A tryptophan on a helix, with two leucines close by, was the most distinctive residue of this site on a bacterial HNH endonuclease. Charged side chains and a polar loop completed the surface. Every structure and outcome here was a computational prediction, unchecked by experiment.

Target: MSNSWNIPLWLELEVRQRDKRCVYCGIEFTSSRISKKTAPSWEHIINDAKIITRENIALCCCSCNASKGQKELSVWLESKYCQEKNINKDTVSLIIKQALENK

Starting minibinder: GEVIMKKFNIEDADNIVSALFYNPETKILKVSVYERDGGPDLVSLQVKSPKAKEIKEEIVKKYGLKIDEKGYAAISPEDIDDIIKDVLELVQ

Predicted starting complex, target first:
Amino acid sequence: MSNSWNIPLWLELEVRQRDKRCVYCGIEFTSSRISKKTAPSWEHIINDAKIITRENIALCCCSCNASKGQKELSVWLESKYCQEKNINKDTVSLIIKQALENK
Amino acid sequence: GEVIMKKFNIEDADNIVSALFYNPETKILKVSVYERDGGPDLVSLQVKSPKAKEIKEEIVKKYGLKIDEKGYAAISPEDIDDIIKDVLELVQ
């Protein structure tokens, strides 16, 4: 049963095992019964829904997802949102650091 | 060897994801149950046993599961409890 983001089951499970925290701000994910604010949301690092790979699919919190929207990653990292939350090339998760290096 | 906690809400069936996976390198059979919008798994059953591959094959056959290209088989929410029970009985 595919999800609304067309992410295959194997990738969903691999990413959930990898991304226990928001890949951007690092907040730890919790049960949705506790709070939607700490629930994971699906993130396309490069904002192209056709790039469904373990290098481009990640989990982030809803706040970061909404802030980034459709912005290019390197542009978004310079935003006031990211400055205020100390989100930058040095603090992001490994998958994001790798995406910044491989562009 | 591992702690198993089974809890899910039938009214949230569309929000429950469950999968069966056998890793031939580690010889671990895993049953995962989680909320699509939740962080921690609701259930993470792991079985490391010489029987693990046979158990996977028996469950796949009994419940008619489809195995994807990476070896994962989706479990319908109505079958989760029965599959977990069957795995635990078969591993004895």

In this first working design, binder Y72 lay against target L9, W10 and L13, while binder residues 34 to 41 reached target E12, R16 and the T30 to R33 loop.

## Round 1

For the variant with I to P at position 16 and I to V at position 67, the interface was predicted to bind far worse. Neither isoleucine had steadily touched the target, yet no reliable complex emerged. Proline lacks a backbone NH and may have disrupted its strand.

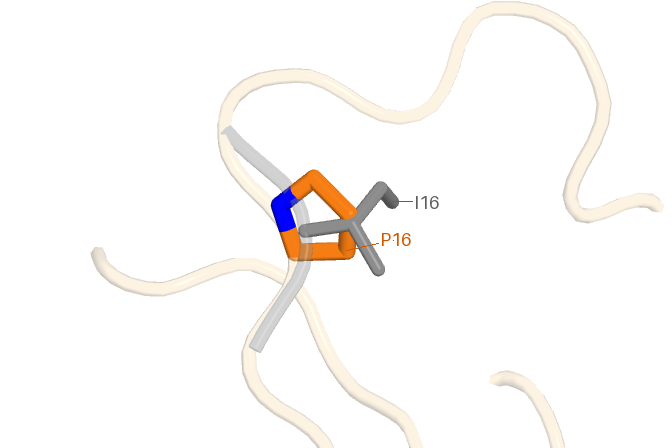
I to P at position 16, old side chain gray and new orange, with no target residue (blue elsewhere) near enough to draw. Only one of the repeated predictions is pictured each time, with dashes for its possible hydrogen bonds; the description keeps to bonds found in a majority of the models.

## Round 2

Incorporating A to Y at position 19 and E to I at position 69 reduced predicted affinity and left the binder's placement uncertain. Binder A19 had rested on target L9, and E69 had grazed target W10. Tyrosine may have been too bulky there.

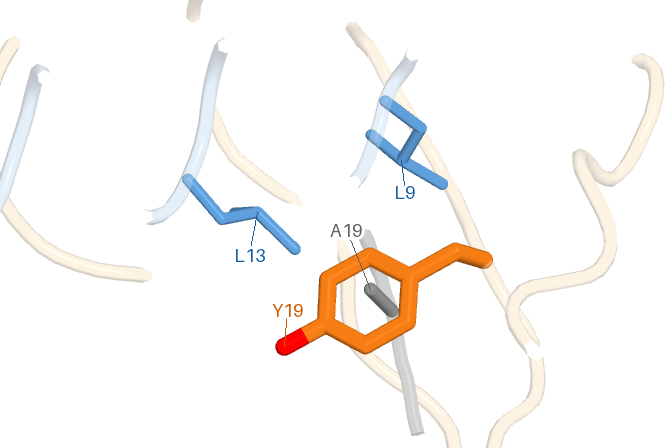
A to Y at position 19, with target L9 and L13.

## Round 3

With R to E at position 36, D to G at position 37 and E to K at position 58, computed binding strength shrank sharply, without a dependable structure. Binder R36 had formed a salt bridge with target E12, and D37 a hydrogen bond with target S32. Glutamate at 36 plausibly turned attraction into repulsion.

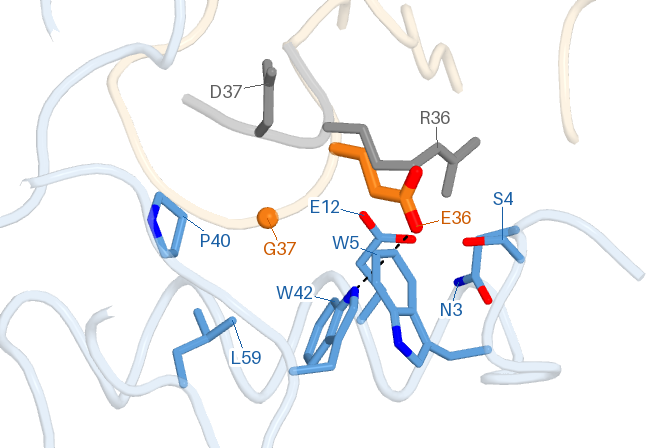
R to E at position 36 and D to G at position 37, with target residues including N3 and E12.

## Round 4

With Y to F at position 34, G to K at position 38 and D to S at position 68, the modelled interface bound far worse. Previously, binder Y34 hydrogen-bonded to target E12, the G38 backbone to target R16, and D68 leaned on target W10. The new arrangement was uncertain, and no single cause could be identified.

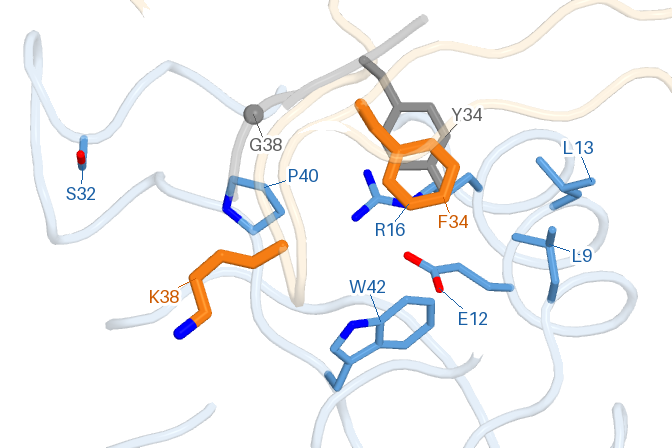
Y to F at position 34 and G to K at position 38, near target E12, L13 and R16.

## Round 5

Introducing D to G at position 41 and K to E at position 70 lowered expected affinity, with no trustworthy placement. Glutamate might have eased binder K70's repulsion from target R54, but glycine could not replace binder D41's salt bridge to target R16.

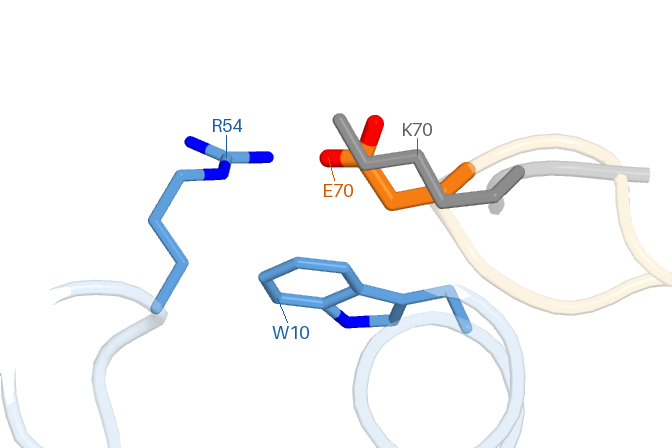
K to E at position 70, with target W10 and R54.

## Round 6

For L to R at position 42, E to R at position 69 and K to R at position 70, predicted binding strength fell steeply. The complex was unresolved. Binder L42 had bordered target R33, and K70 target R54, so added positive charge may have been repelled.

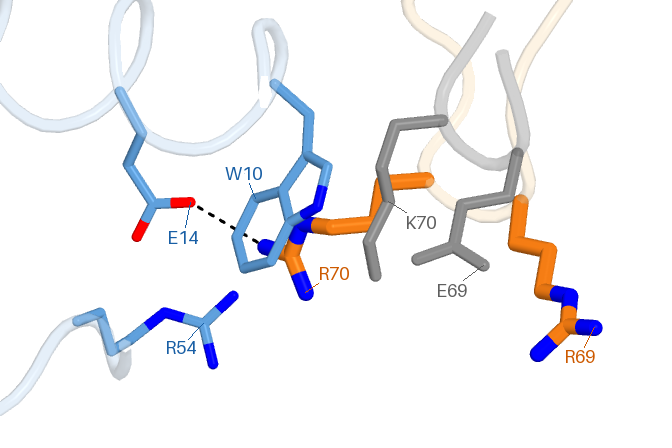
K to R at position 70 and E to R at position 69, with target W10, E14 and R54.

## Round 7

The variant with G to W at position 38, K to F at position 70 and Y to K at position 72 was computed to bind far worse, in no settled orientation. Lysine probably covered target L9, W10 and L13 less well than binder Y72 had, and tryptophan may have crowded the binder loop near target R16.

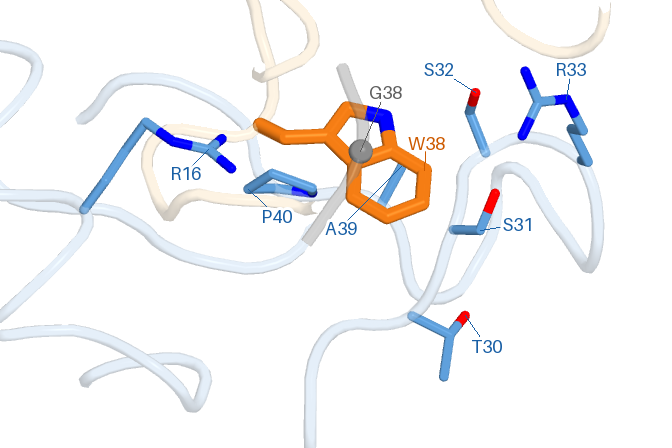
G to W at position 38, overlaid on the earlier pose, near target R16 and T30 to R33.

## Round 8

Incorporating E to L at position 35, P to S at position 40 and E to W at position 69 left predicted affinity about level. Binder positions 35 and 40 lost their contacts with target T30, S31 and R33. Perhaps in compensation, binder W69 met target W10 and binder D41 paired with target K20. The starting sequence remained the working design.

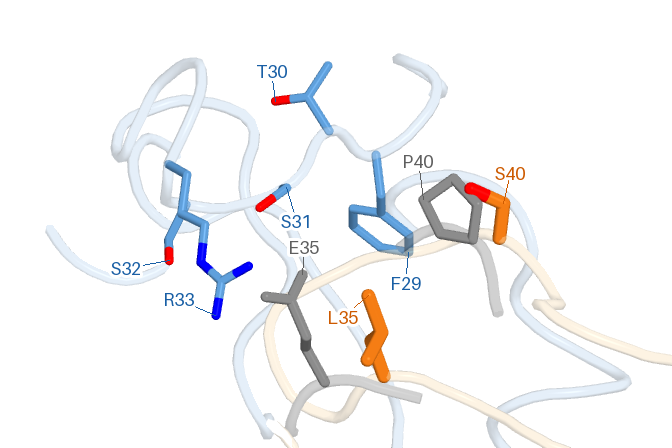
E to L at position 35 and P to S at position 40, with target F29 to R33.

## Round 9

With E to D at position 35 and S to K at position 76, modelled binding strength grew, and both mutations were kept. The shorter acid retained the salt bridge to target R33, while K76 made no steady contact. Binder V17 gained target E12, A19 shifted from target L9 to L13, and Y34 lost its hydrogen bond to target E12, suggesting that the binder had reseated.

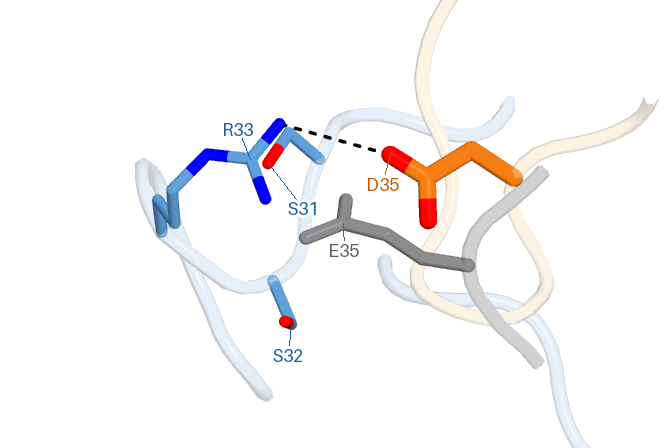
E to D at position 35, with target S31, S32 and R33.

## Round 10

For V to A at position 17 and G to D at position 38, the interface was predicted to bind worse. Binder D38 made hydrogen bonds to target R16, S31 and S32, but A17 lost target E12, and binder D37 lost a backbone bond to target S32. The new polar contacts apparently did not repay the losses.

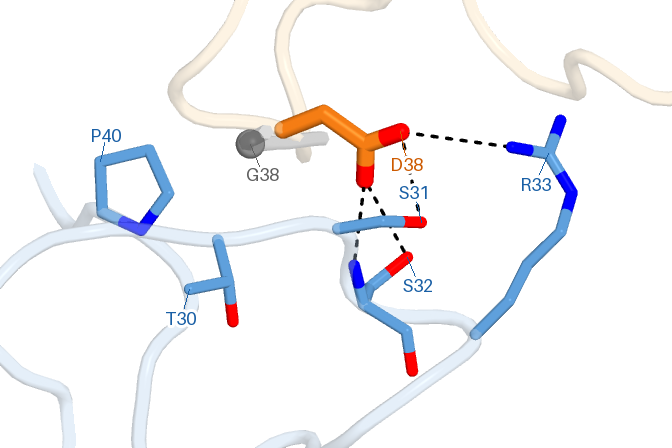
G to D at position 38, with target T30 to R33 and P40.

## Round 11

Introducing R to K at position 36 and P to V at position 40 boosted computed affinity, giving a new working design. Binder K36 stayed against target R16 but lost the salt bridge to target E12. Where proline had held no steady contact, valine nestled against target F29, T30 and S31, a plausible but unisolated source of the gain.

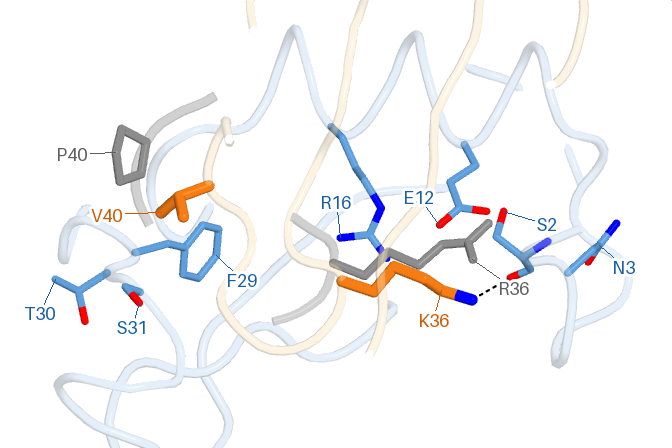
R to K at position 36 and P to V at position 40, near target E12, R16 and F29 to S31.

## Round 12

With V to Y at position 17, G to Y at position 38 and E to F at position 69, expected binding strength dropped greatly, and no reliable complex formed. The tyrosines may have crowded target E12 and the polar loop, while phenylalanine could not reproduce binder E69's hydrogen bond to target W10.

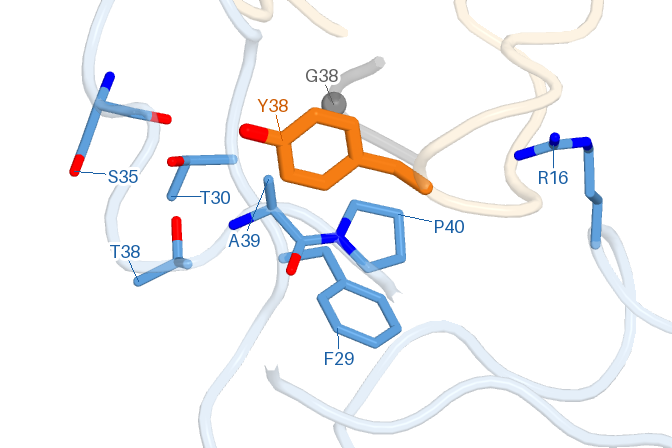
G to Y at position 38, overlaid on the earlier pose, near target R16, F29 and T30.

## Round 13

The variant with M to F at position 5 and Y to F at position 34 was modelled to bind far worse, its placement uncertain. Binder M5 had no steady target contact, and phenylalanine retained the ring that lay on target L13, R16 and Q17. The contacts did not explain the loss.

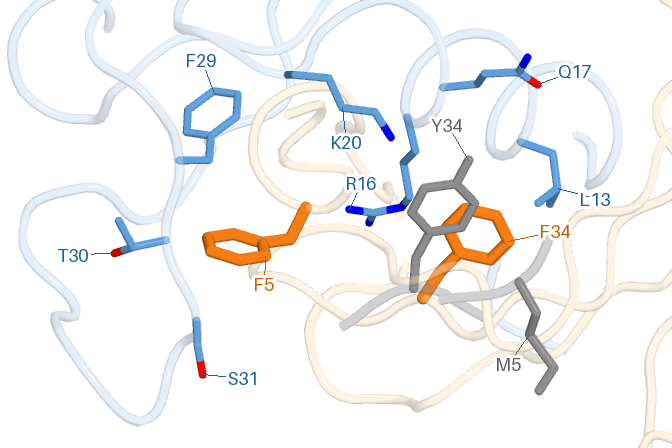
Y to F at position 34 and M to F at position 5, overlaid on the earlier pose, with target residues including L13, R16 and Q17.

## Round 14

Incorporating A to V at position 13 and S to L at position 32 scarcely altered predicted affinity, and neither was kept. Binder L32 reached target Q17, and hydrogen bonds appeared to target Q17 and K20, but binder A19 lost target L13. These changes may have cancelled.

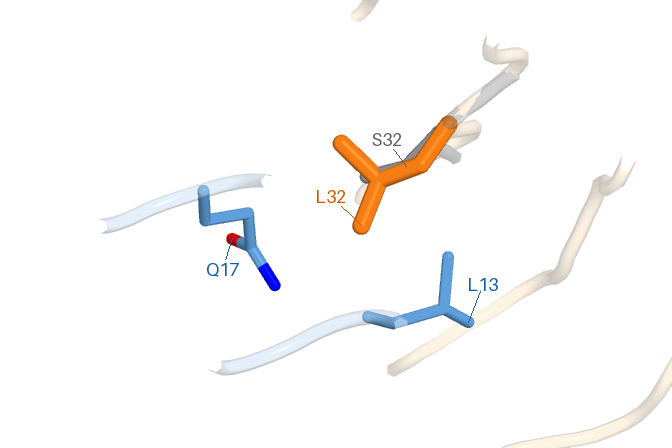
S to L at position 32, with target L13 and Q17.

## Round 15

For D to F at position 12, K to D at position 36 and D to R at position 68, computed binding strength shrank severely, leaving no dependable structure. Binder D12 had paired with target R33, and D68 had hydrogen-bonded to the backbone of target W10. Both acids were gone, and the new one at 36 may have repelled target E12.

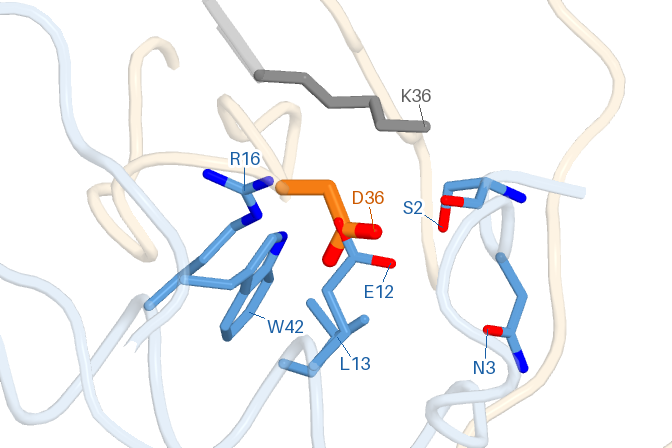
K to D at position 36, overlaid on the earlier pose, near target E12 and R16.

## Round 16

With Y to F at position 34, K to R at position 36 and D to E at position 41, the interface was predicted to bind better, and all were kept. Binder F34 spanned target L13, R16, Q17 and now K20. Binder R36 regained its salt bridge to target E12, E41 preserved the one to target K20, and G38 gained a backbone bond to target T30. F34 was thus tolerated, suggesting that its companion mutations drove the losses in rounds 4 and 13.

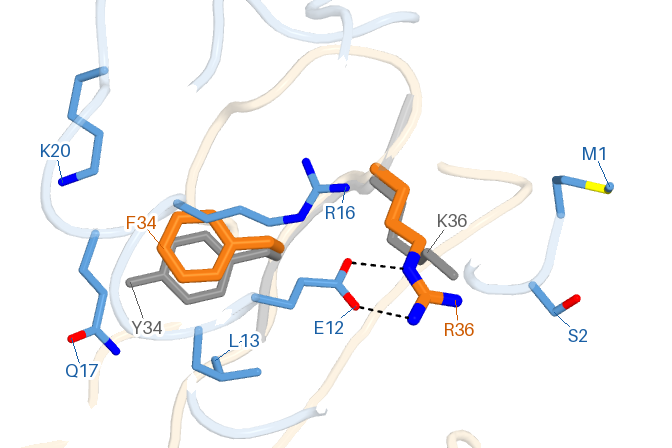
K to R at position 36 and Y to F at position 34, near target E12, L13, R16 and K20.

## Round 17

Introducing K to F at position 30, V to I at position 40 and K to A at position 56 left expected affinity essentially unchanged, and none was kept. Binder I40 touched target T30 but no longer S31, while binder F30 and A56 made no steady contact.

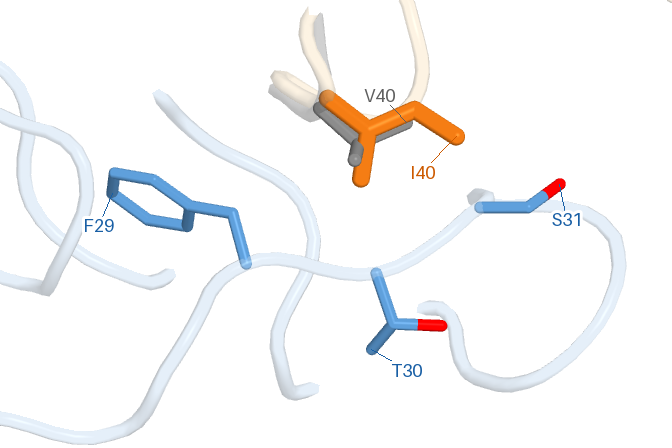
V to I at position 40, with target F29, T30 and S31.

## What the predictions favored

The best design came from round 16 and was predicted to bind far better than the start, differing by F34, D35, V40, E41 and K76.

Final sequence: GEVIMKKFNIEDADNIVSALFYNPETKILKVSVFDRDGGVELVSLQVKSPKAKEIKEEIVKKYGLKIDEKGYAAIKPEDIDDIIKDVLELVQ

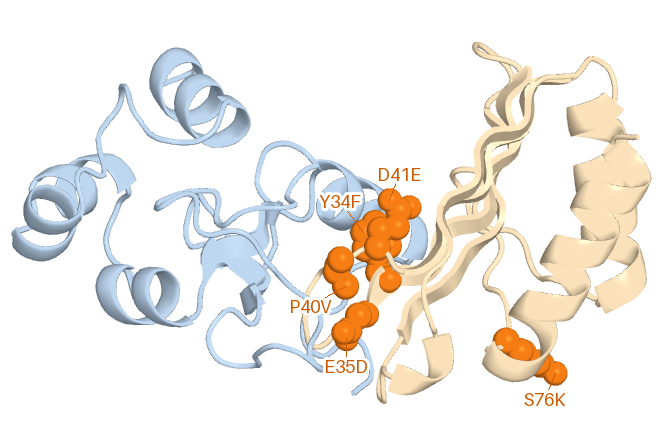
The final complex, target pale blue and binder pale orange, with side chains changed from the start as orange spheres.

The predictions favored aromatic rings at binder positions 34 and 72 over the target helix, with compact V17 and A19 alongside and binder residues 68 to 70 around target W10. Complementary charges surrounded this patch: binder acids at 12 and 35 by target R33 and S32, an acid at 41 for target K20, and a basic residue at 36 near target E12. Against the target's polar loop, they favored glycine at 38 and a branched hydrophobic residue at 40.

They disfavored acids at 36, replacing G38, bulky rings at 17 or 19, proline in the strand at 16, and extra positive charge near target R33 and R54. Because mutations always came in groups, each of these preferences remained an inference.